# Fitting a nanobody to an S1 motif protein

A tryptophan on a helix near the end of the chain is the landmark of this site, which also spans strands and loops bearing aromatic and charged side chains. The target is an S1 motif domain-containing protein from the Terrabacteria group, and the binder is a nanobody. All structures and outcomes here are computed, not measured.

Target sequence: MKINDQIVCKITGIQSYGVFVTYEDYIGLIHISEVSDQFVSSIEEILCVGDEVETVVLEIDEENKRLKLSYKQAHPINPRIQKMVKIKIGFHSLSKALPHWIEKAKK

Starting nanobody: QVQLQESGGGLVQAGGSLRLSCAASGNIIFIIAEGWYRQAPGKEREFVAGIEDDITRYADSVKGRFTISRDNAKNTVYLQMNSLKPEDTAVYYCAALDGEDERVYWGQGTQVTVSS

Backbone model:
Amino acid sequence: MKINDQIVCKITGIQSYGVFVTYEDYIGLIHISEVSDQFVSSIEEILCVGDEVETVVLEIDEENKRLKLSYKQAHPINPRIQKMVKIKIGFHSLSKALPHWIEKAKK
Amino acid sequence: QVQLQESGGGLVQAGGSLRLSCAASGNIIFIIAEGWYRQAPGKEREFVAGIEDDITRYADSVKGRFTISRDNAKNTVYLQMNSLKPEDTAVYYCAALDGEDERVYWGQGTQVTVSS
């Protein structure tokens, strides 16, 4: 397995900042920015725990058996539609995750 | 395990500049956010700046003067501090949020002292 390989992963958890998956003995993370270029009000409307999804490998930590993955790179949309979507994209995870992150970091 | 090491602190005159660095090592691939906090003597630790996937956020007291940035190749986060004031005197801590265990990891801190 190498960077840019396309692999099928099983979804194990969904968080506001991304999706956790498994592949063989690896744990993977699809950051919310790698799920879609378009606005996503809820990841659960697109992806569910237990689903198998195609992803592209972005980074590999062989020592710790961890992967960073992209869903959107494995599921490209029409370039014309993609251009229109980029104009209207909002990042929903940032408004929710950053306040939570700030509160945890105060400890 | 995540280890964070701050550097770049020191003594500077009011109106001056410093750049802090925070190098991350260890099991860092699932870090989803980094940031800077500061603690002045006798005060609570307060948020200064944060970065998640190129989106930045700042405390009101430092907006326009401080800039957070990240060098992904070096796994290093920077805090450029301009137009420093005596009120900015504090120990500055780097923080990183690991998305897998949802824990915040802290550096040991670096002292910034701004003289009038």
């Amino acid at each position: 397995m190498k960077i840019n390989d396309q692999i099928v992963c099983k979804i194990t958890g969904i968080q506001s900042y991304g999706v956790f998956v498994t592949y063989e003995d690896y744990i993977g993370l699809i950051h919310i920015s790698e799920v879609s270029d378009q606005f996503v009000s809820s990841i659960e409307e697109i992806l569910c725990v237990g689903d198998e999804v195609e992803t592209v490998v972005l980074e590999i930590d062989e020592e710790n058996k961890r992967l960073k993955l992209s869903y959107k790179q494995a599921h490209p949309i029409n370039p014309r539609i993609q251009k229109m979507v980029k104009i209207k994209i909002g990042f929903h995870s940032l408004s929710k995750a950053l306040p939570h992150w700030i509160e945890k970091a105060k400890k | 395990q995540v280890q964070l090491q701050e550097s770049g602190g020191g003594l500077v005159q009011a109106g001056g500049s410093l750049r802090l660095s925070c190098a991350a090592s260890g099991n860092i691939i699932f870090i989803i956010a980094e940031g800077w906090y500061r603690q002045a003597p006798g005060k609570e630790r307060e948020f200064v700046a944060g970065i998640e996937d190129d989106i930045t956020r700042y405390a009101d007291s430092v907006k326009g003067r401080f800039t957070i940035s990240r060098d992904n190749a070096k796994n290093t986060v920077y805090l450029q501090m301009n137009s420093l004031k005596p009120e900015d005197t504090a120990v500055y801590y780097c923080a990183a949020l690991d998305g897998e265990d949802e824990r915040v990891y802290w550096g040991q801190g670096t002292q910034v002292t701004v003289s009038s």

Numbering runs sequentially along each chain, not by an antibody scheme. Every mutation is in the nanobody and is made on the running best, initially the starting sequence.

## Design 1

What is the effect of changing isoleucine 32 to valine and glycine 99 to alanine? Neutral: predicted binding is about the same, and neither is kept.

In CDR1, the shorter Val32 trades the target's Tyr17 for His31. In CDR3, Ala99 keeps the backbone hydrogen bond to that tyrosine and adds packing against it, so the changes may offset each other.

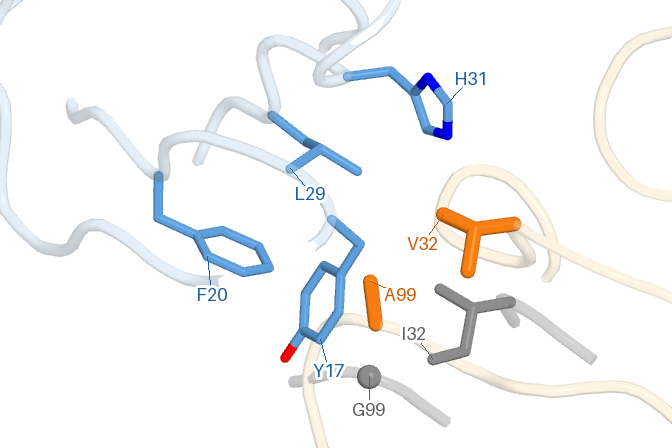
Isoleucine 32 to valine and glycine 99 to alanine, with old side chains gray, new ones orange and the target's Tyr17, Phe20 and His31 blue. In every panel, a dashed line is a polar contact in that particular model; the discussion ignores those that don't recur across predictions.

## Design 2

Suppose we change isoleucine 29 to leucine and aspartate 53 to threonine: is that an upgrade? Yes, a predicted upgrade, and the new running best.

Leu29 in CDR1 lies against the target's Glu59, Arg66, Leu67 and Lys68, as isoleucine did, but misses Asp61. In CDR2, Asp53 packed against the target's His31 and hydrogen-bonded to Ser33, whereas Thr53 only grazes them. These contacts do not explain the gain.

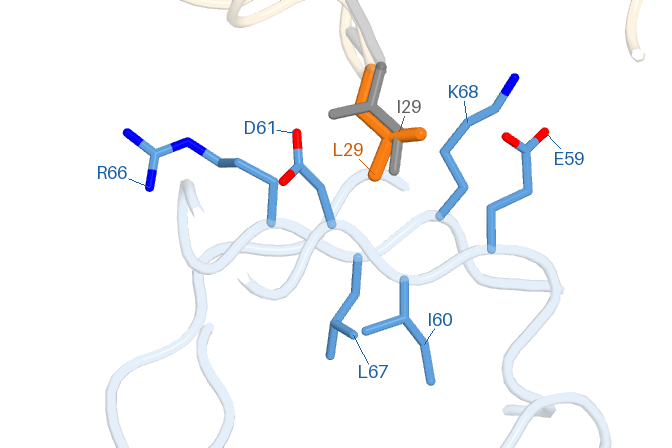
Isoleucine 29 to leucine, beside the target's Glu59, Asp61, Arg66, Leu67 and Lys68.

## Design 3

Is it deleterious to change threonine 53 to tyrosine, isoleucine 55 to glycine and valine 104 to threonine? No, it is predicted to be advantageous, and all three carry forward.

Tyr53 rests on the target's His31 and Ile32, its ring plausibly filling space that threonine left open. Gly55 gives up a faint contact with the target's Ser95, and Thr104 in CDR3 only skims Ala105, where valine packed. The tyrosine is an appealing explanation, but it is not tested alone.

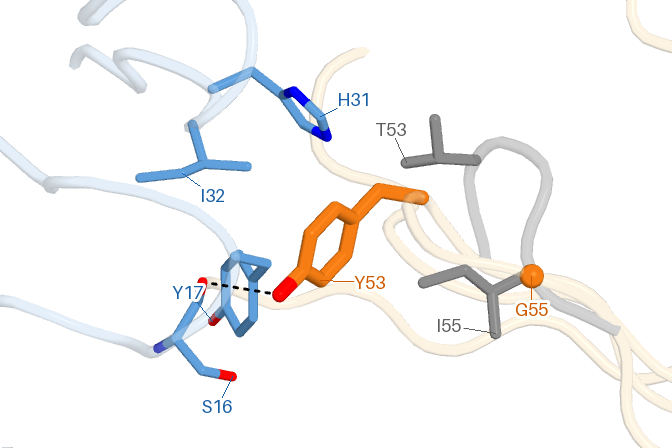
Threonine 53 to tyrosine and isoleucine 55 to glycine, with the old binder laid onto the new pose, near the target's His31 and Ile32.

## Design 4

Would asparagine 27 to glycine, leucine 29 to tryptophan and glutamate 52 to aspartate be worth keeping? No, predicted binding declines sharply.

No reliable pose emerges, so we reason from the old contacts. Glycine removes Asn27's hydrogen bond to the target's Arg66, and tryptophan may be too bulky for leucine's place beside it. Glu52 in CDR2 only brushed the target's Leu98.

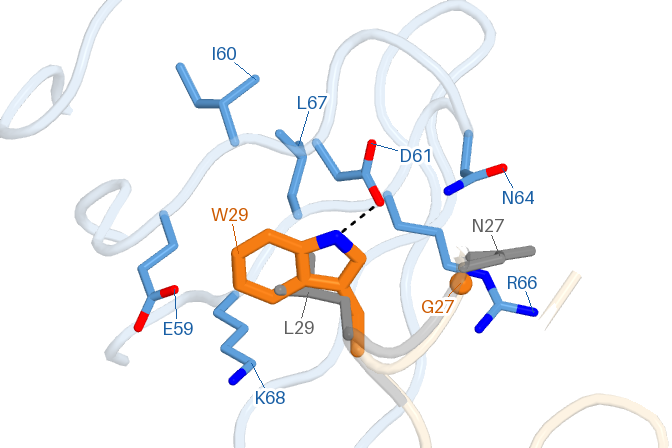
Leucine 29 to tryptophan and asparagine 27 to glycine, near the target's Asn64, Arg66 and Lys68.

## Design 5

How does binding respond to alanine 33 to isoleucine, glutamate 52 to methionine and leucine 97 to valine? Very unfavourably, the prediction says, and we discard them.

The nanobody cannot be placed with confidence. Ala33 in CDR1 and Leu97 in CDR3 both leaned on the target's Trp101, and branching next to the backbone may spoil their fit against its ring. Methionine also removes a charge at the interface's edge.

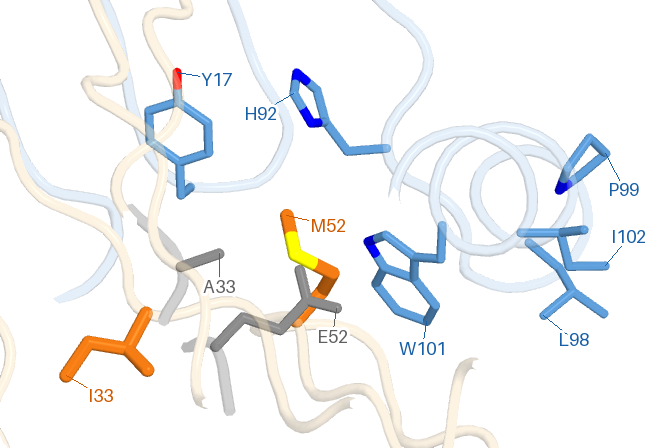
Glutamate 52 to methionine and alanine 33 to isoleucine, near the target's Leu98 and Trp101.

## Design 6

Would swapping leucine 29 to glycine and aspartate 98 to glutamine be an upgrade? No, a steep predicted downgrade, and the running best stands.

The pose becomes uncertain. Glycine has no side chain to replace leucine's packing, and neutral glutamine cannot keep the salt bridge from Asp98 in CDR3 to the target's Arg66. Both losses involve that arginine, and either could matter.

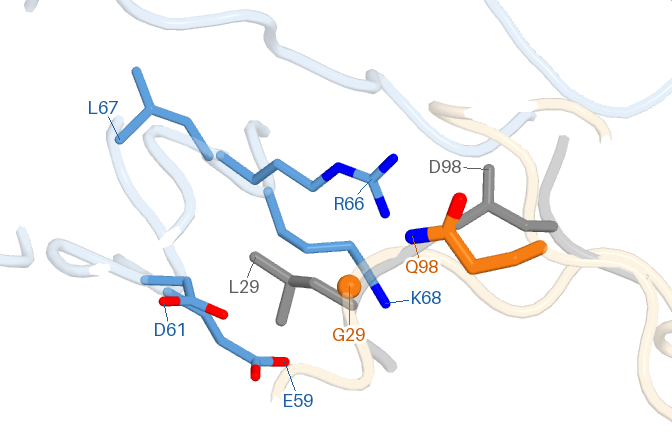
Leucine 29 to glycine and aspartate 98 to glutamine, laid onto the earlier pose beside the target's Arg66 and Lys68.

## Design 7

Are phenylalanine 30 to tyrosine and arginine 57 to tyrosine deleterious? Yes, severely so in the prediction, and both are dropped.

No dependable pose is found. Phe30 in CDR1 nestled among the target's Phe20, Ile27, Gly28, Leu29 and Arg66, a largely nonpolar patch where a hydroxyl may find no partner. But Arg57 in CDR2 lay against the target's Ile102, so its replacement could also contribute.

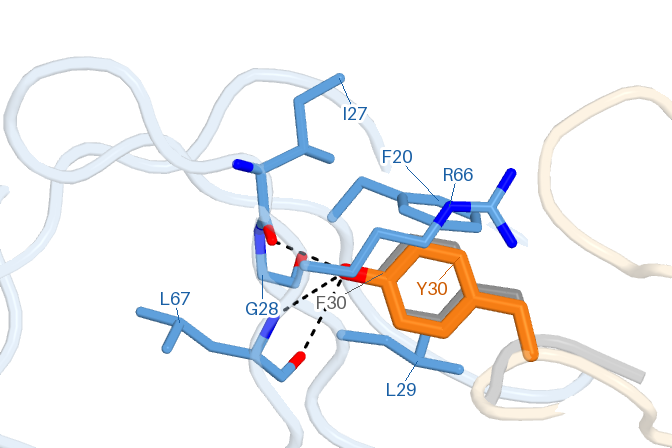
Phenylalanine 30 to tyrosine, among the target's Phe20, Ile27, Leu29 and Arg66.

## Design 8

If we adopt glutamate 34 to aspartate, glycine 99 to arginine and aspartate 101 to glycine, should we keep them? No, predicted binding falls steeply.

The binder's placement is unresolved. Glu34 only grazed the target's Trp101, and the binder's Asp101 had no lasting contact. Suspicion falls on Arg99, which may crowd the backbone hydrogen bond to the target's Tyr17.

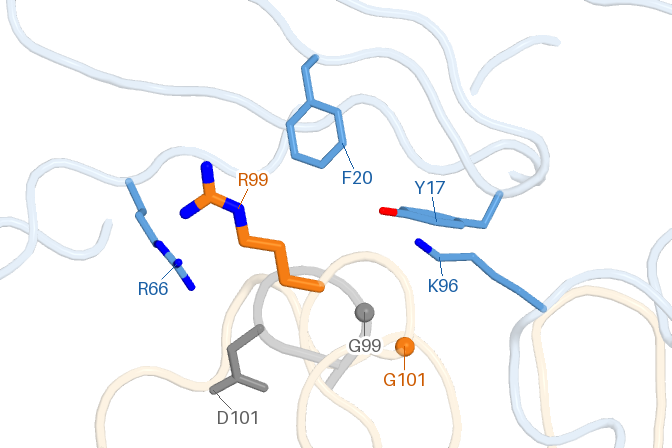
Glycine 99 to arginine and aspartate 101 to glycine, near the target's Tyr17, Phe20 and Arg66.

## Design 9

What comes of isoleucine 51 to threonine, glycine 99 to leucine and threonine 104 to leucine? Predicted binding suffers badly, and none is retained.

Again there is no trustworthy pose. Ile51 in CDR2 made no regular contact, and Thr104 only light ones. Since alanine was tolerated at 99, leucine may simply be too large beside the target's Tyr17.

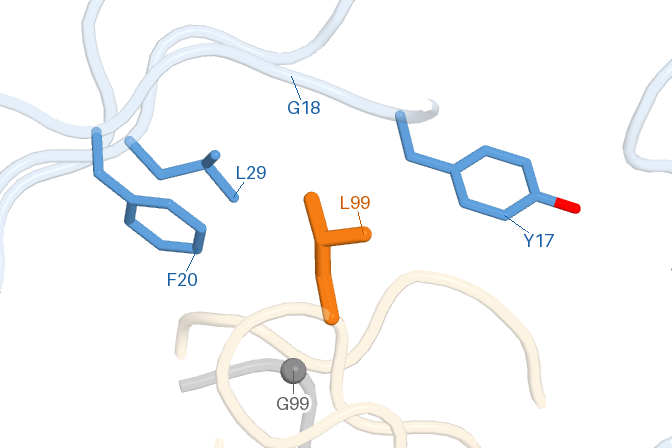
Glycine 99 to leucine, near the target's Tyr17, Gly18 and Phe20.

## Design 10

Suppose we change tyrosine 53 to asparagine and threonine 104 to glycine: have we upgraded? No, this is a large predicted downgrade, and we set it aside.

The smaller Asn53 keeps the target's His31 but loses Ile32, and Gly104 makes no lasting contact. The nanobody shifts, taking Ala33 and the framework's Tyr37 and Phe47 off the target's Trp101, Ala105 and Ile102, respectively. Local trimming seems to have distant effects.

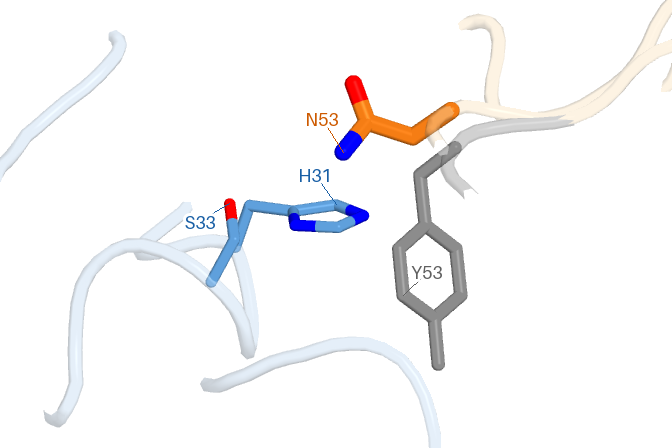
Tyrosine 53 to asparagine, with the old binder laid onto the new pose, near the target's His31 and Ser33.

## Design 11

Does it harm binding to change leucine 29 to lysine, phenylalanine 30 to glutamine and glutamate 52 to valine? Yes, the predicted harm is great, so all are rejected.

No convincing complex forms. Two nonpolar CDR1 residues that packed against the target's strands turn polar together, and Lys29 may also be repelled by the target's Arg66 and Lys68. Position 52 had little contact to lose.

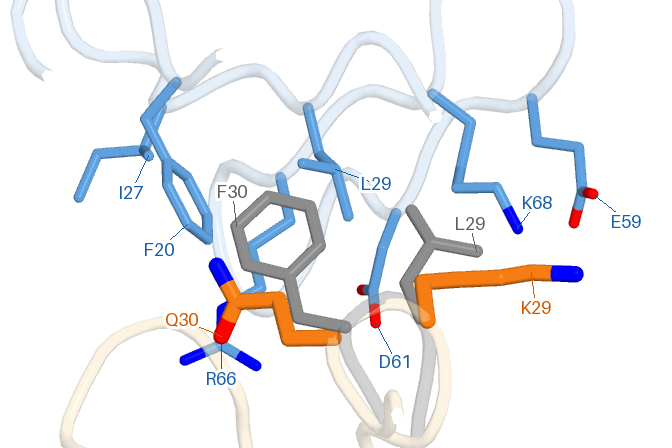
Leucine 29 to lysine and phenylalanine 30 to glutamine, laid onto the earlier pose near the target's Phe20, Arg66 and Lys68.

## Design 12

Are leucine 29 to lysine, alanine 95 to glycine and glycine 99 to isoleucine worth adopting? No, expected binding drops heavily.

With the pose in doubt, we have three suspects. Lysine puts a charge in leucine's place, Gly95 in CDR3 removes a methyl group from against the target's Trp101, and Ile99 adds bulk beside the target's Tyr17.

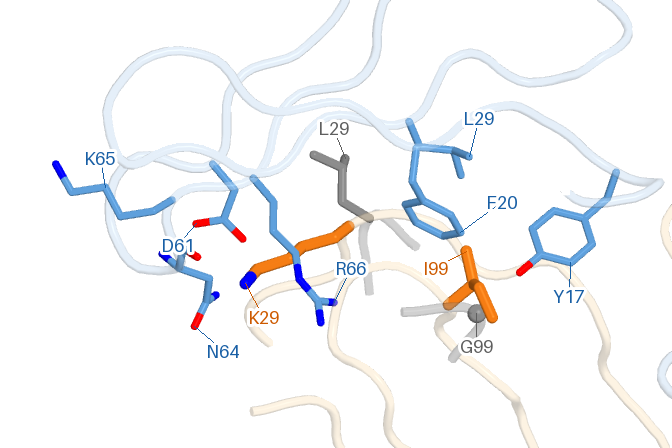
Leucine 29 to lysine and glycine 99 to isoleucine, laid onto the earlier pose near the target's Tyr17, Asp61 and Arg66.

## Design 13

How would you characterise aspartate 54 to arginine with arginine 57 to asparagine? Favourable: predicted binding improves, giving a new running best.

Asp54 in CDR2 had no stable contact, whereas Arg54 reaches the target's Leu94, perhaps using its long hydrocarbon stem. Asn57 only brushes the target's Ile102, where arginine packed. The new contact may outweigh the weakened one.

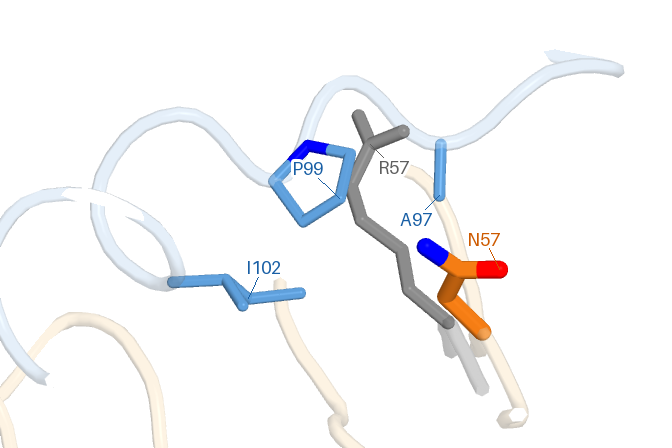
Arginine 57 to asparagine, near the target's Ala97, Pro99 and Ile102.

## Design 14

Is it an upgrade to swap leucine 29 to isoleucine, arginine 54 to aspartate and leucine 97 to isoleucine? No, a major predicted downgrade, so the running best holds.

Ile29 loses the target's Glu59, and Asp54 leaves its Leu94. Ile97 keeps the target's Trp101 and adds Leu94, but the pose moves: the binder's Tyr37 slides toward the target's Leu94 and Leu98, while Ala33 and Phe47 lose their helix contacts. Even isomers may seat a binder differently, though the reversal at 54 clouds that inference.

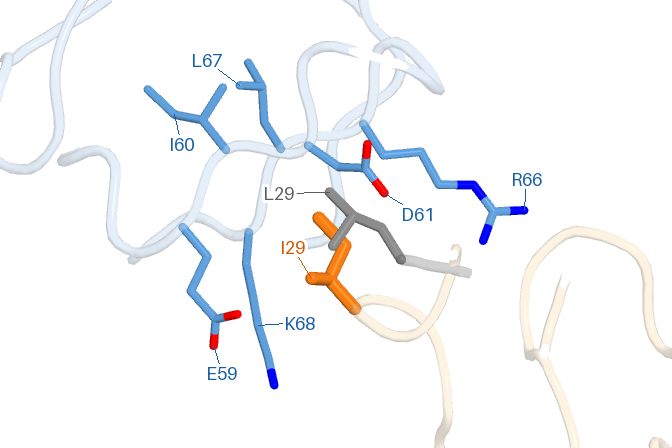
Leucine 29 to isoleucine, beside the target's Glu59, Asp61, Arg66 and Lys68.

## Design 15

Is leucine 29 to valine, with tyrosine 53 to leucine and threonine 104 to serine, deleterious? Yes, strongly so by prediction, and none carries forward.

The pose is unreliable. In the running best, Tyr53 hydrogen-bonds to the backbone of the target's Ser16 and also packs against Tyr17, His31 and Ile32. Leucine lacks both its hydroxyl and its ring, while Val29 may be too short. Ser104 alters only a glancing contact.

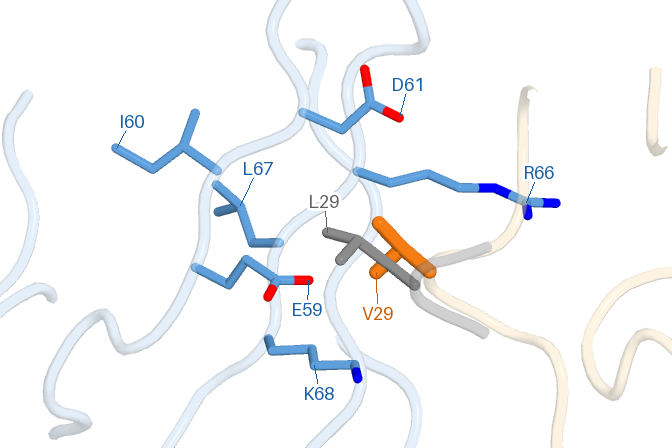
Leucine 29 to valine, beside the target's Glu59, Arg66 and Lys68.

## Design 16

Would we keep glycine 26 to aspartate and glycine 35 to aspartate? No, modelled binding declines drastically.

No clear pose survives. These CDR1 glycines lightly touched the target's Asp61 and Trp101, respectively. One carboxylate could therefore meet a like charge, and the other could be buried beside an aromatic ring.

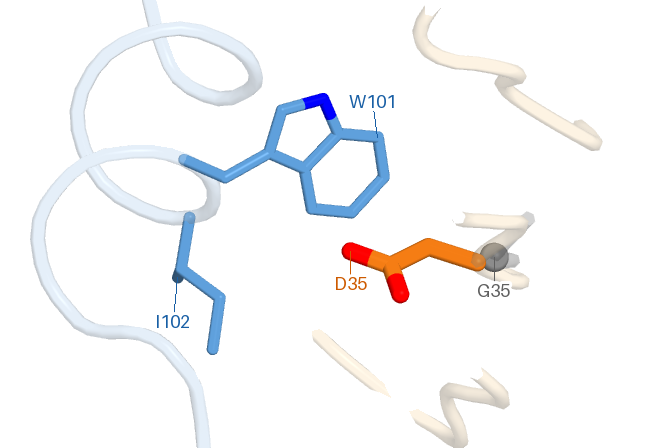
Glycine 35 to aspartate, near the target's Trp101 and Ile102.

## Design 17

What is the effect of asparagine 27 to aspartate, glutamate 34 to glutamine and glycine 35 to serine? Unfavourable: predicted binding suffers, and they are discarded.

Asp27 gains a salt bridge to the target's Arg66 but sits near its negative Asp61. Meanwhile the binder's Asp98 loses its own bridge to that arginine, so the new pairing may merely displace the old. Gln34 loses a faint contact with the target's Trp101, which Ser35 still grazes.

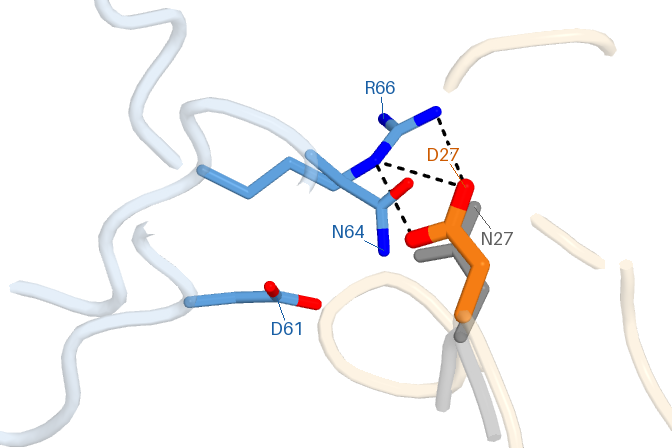
Asparagine 27 to aspartate, among the target's Asp61, Asn64 and Arg66.

## Design 18

Suppose we change alanine 33 to lysine, glutamate 52 to aspartate and glutamate 100 to glutamine: is that an upgrade? Yes, a predicted upgrade, and all three are kept.

Lys33 still lies against the target's Trp101, where an unbranched, positive side chain could suit the ring. Asp52 remains peripheral. Gln100 in CDR3 keeps its packing on the target's Phe20 and Ile27 and replaces a salt bridge to Arg66 with a hydrogen bond. The framework's Tyr37 and Phe47 leave the target's Ala105 and Ile102, respectively, and no single mutation can take the credit.

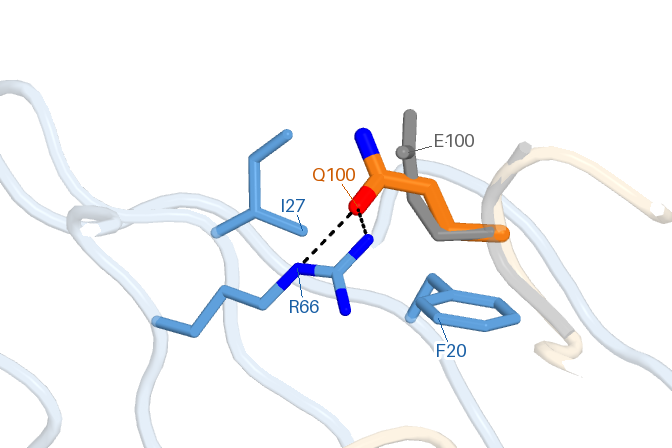
Glutamate 100 to glutamine, beside the target's Phe20, Ile27 and Arg66.

## What the target wants

Design 18 is the overall best, with a confidently modelled interface and far better predicted binding than the start. It carries Leu29, Lys33, Asp52, Tyr53, Arg54, Gly55, Asn57, Gln100 and Thr104.

Final nanobody: QVQLQESGGGLVQAGGSLRLSCAASGNILFIIKEGWYRQAPGKEREFVAGIDYRGTNYADSVKGRFTISRDNAKNTVYLQMNSLKPEDTAVYYCAALDGQDERTYWGQGTQVTVSS

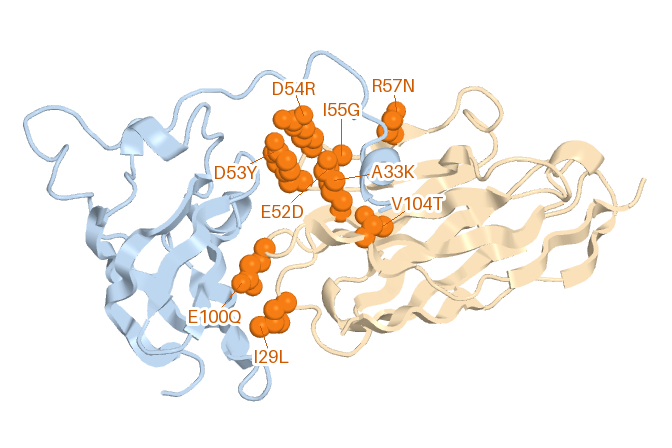
The final complex, with the target pale blue, the binder pale orange and side chains that differ from the start as orange spheres.

Against the target's strands, the predictions favor nonpolar side chains: leucine at 29 and phenylalanine at 30. Around the target's Arg66, they favor one acid, Asp98, with neutral hydrogen-bonding amides at 27 and 100. Beside the target's Tyr17, they favor a small residue at 99 and a tyrosine at 53, which also hydrogen-bonds to the target's Ser16.

On the helical side, they favor Lys33 and Leu97 against the target's Trp101, and Arg54 and Asn57 against its Leu98. The framework helps too, with Tyr37 hydrogen-bonding to the backbone of the target's Ile102 and Glu103, and Phe47 resting on its His100.

Since the mutations always come in groups, the warnings are inferences. The predictions disfavor replacing Leu29, adding polarity at 30, trimming Tyr53, branching next to the backbone at 33 or 97, placing acids at 26, 27 or 35, and putting bulk at 99.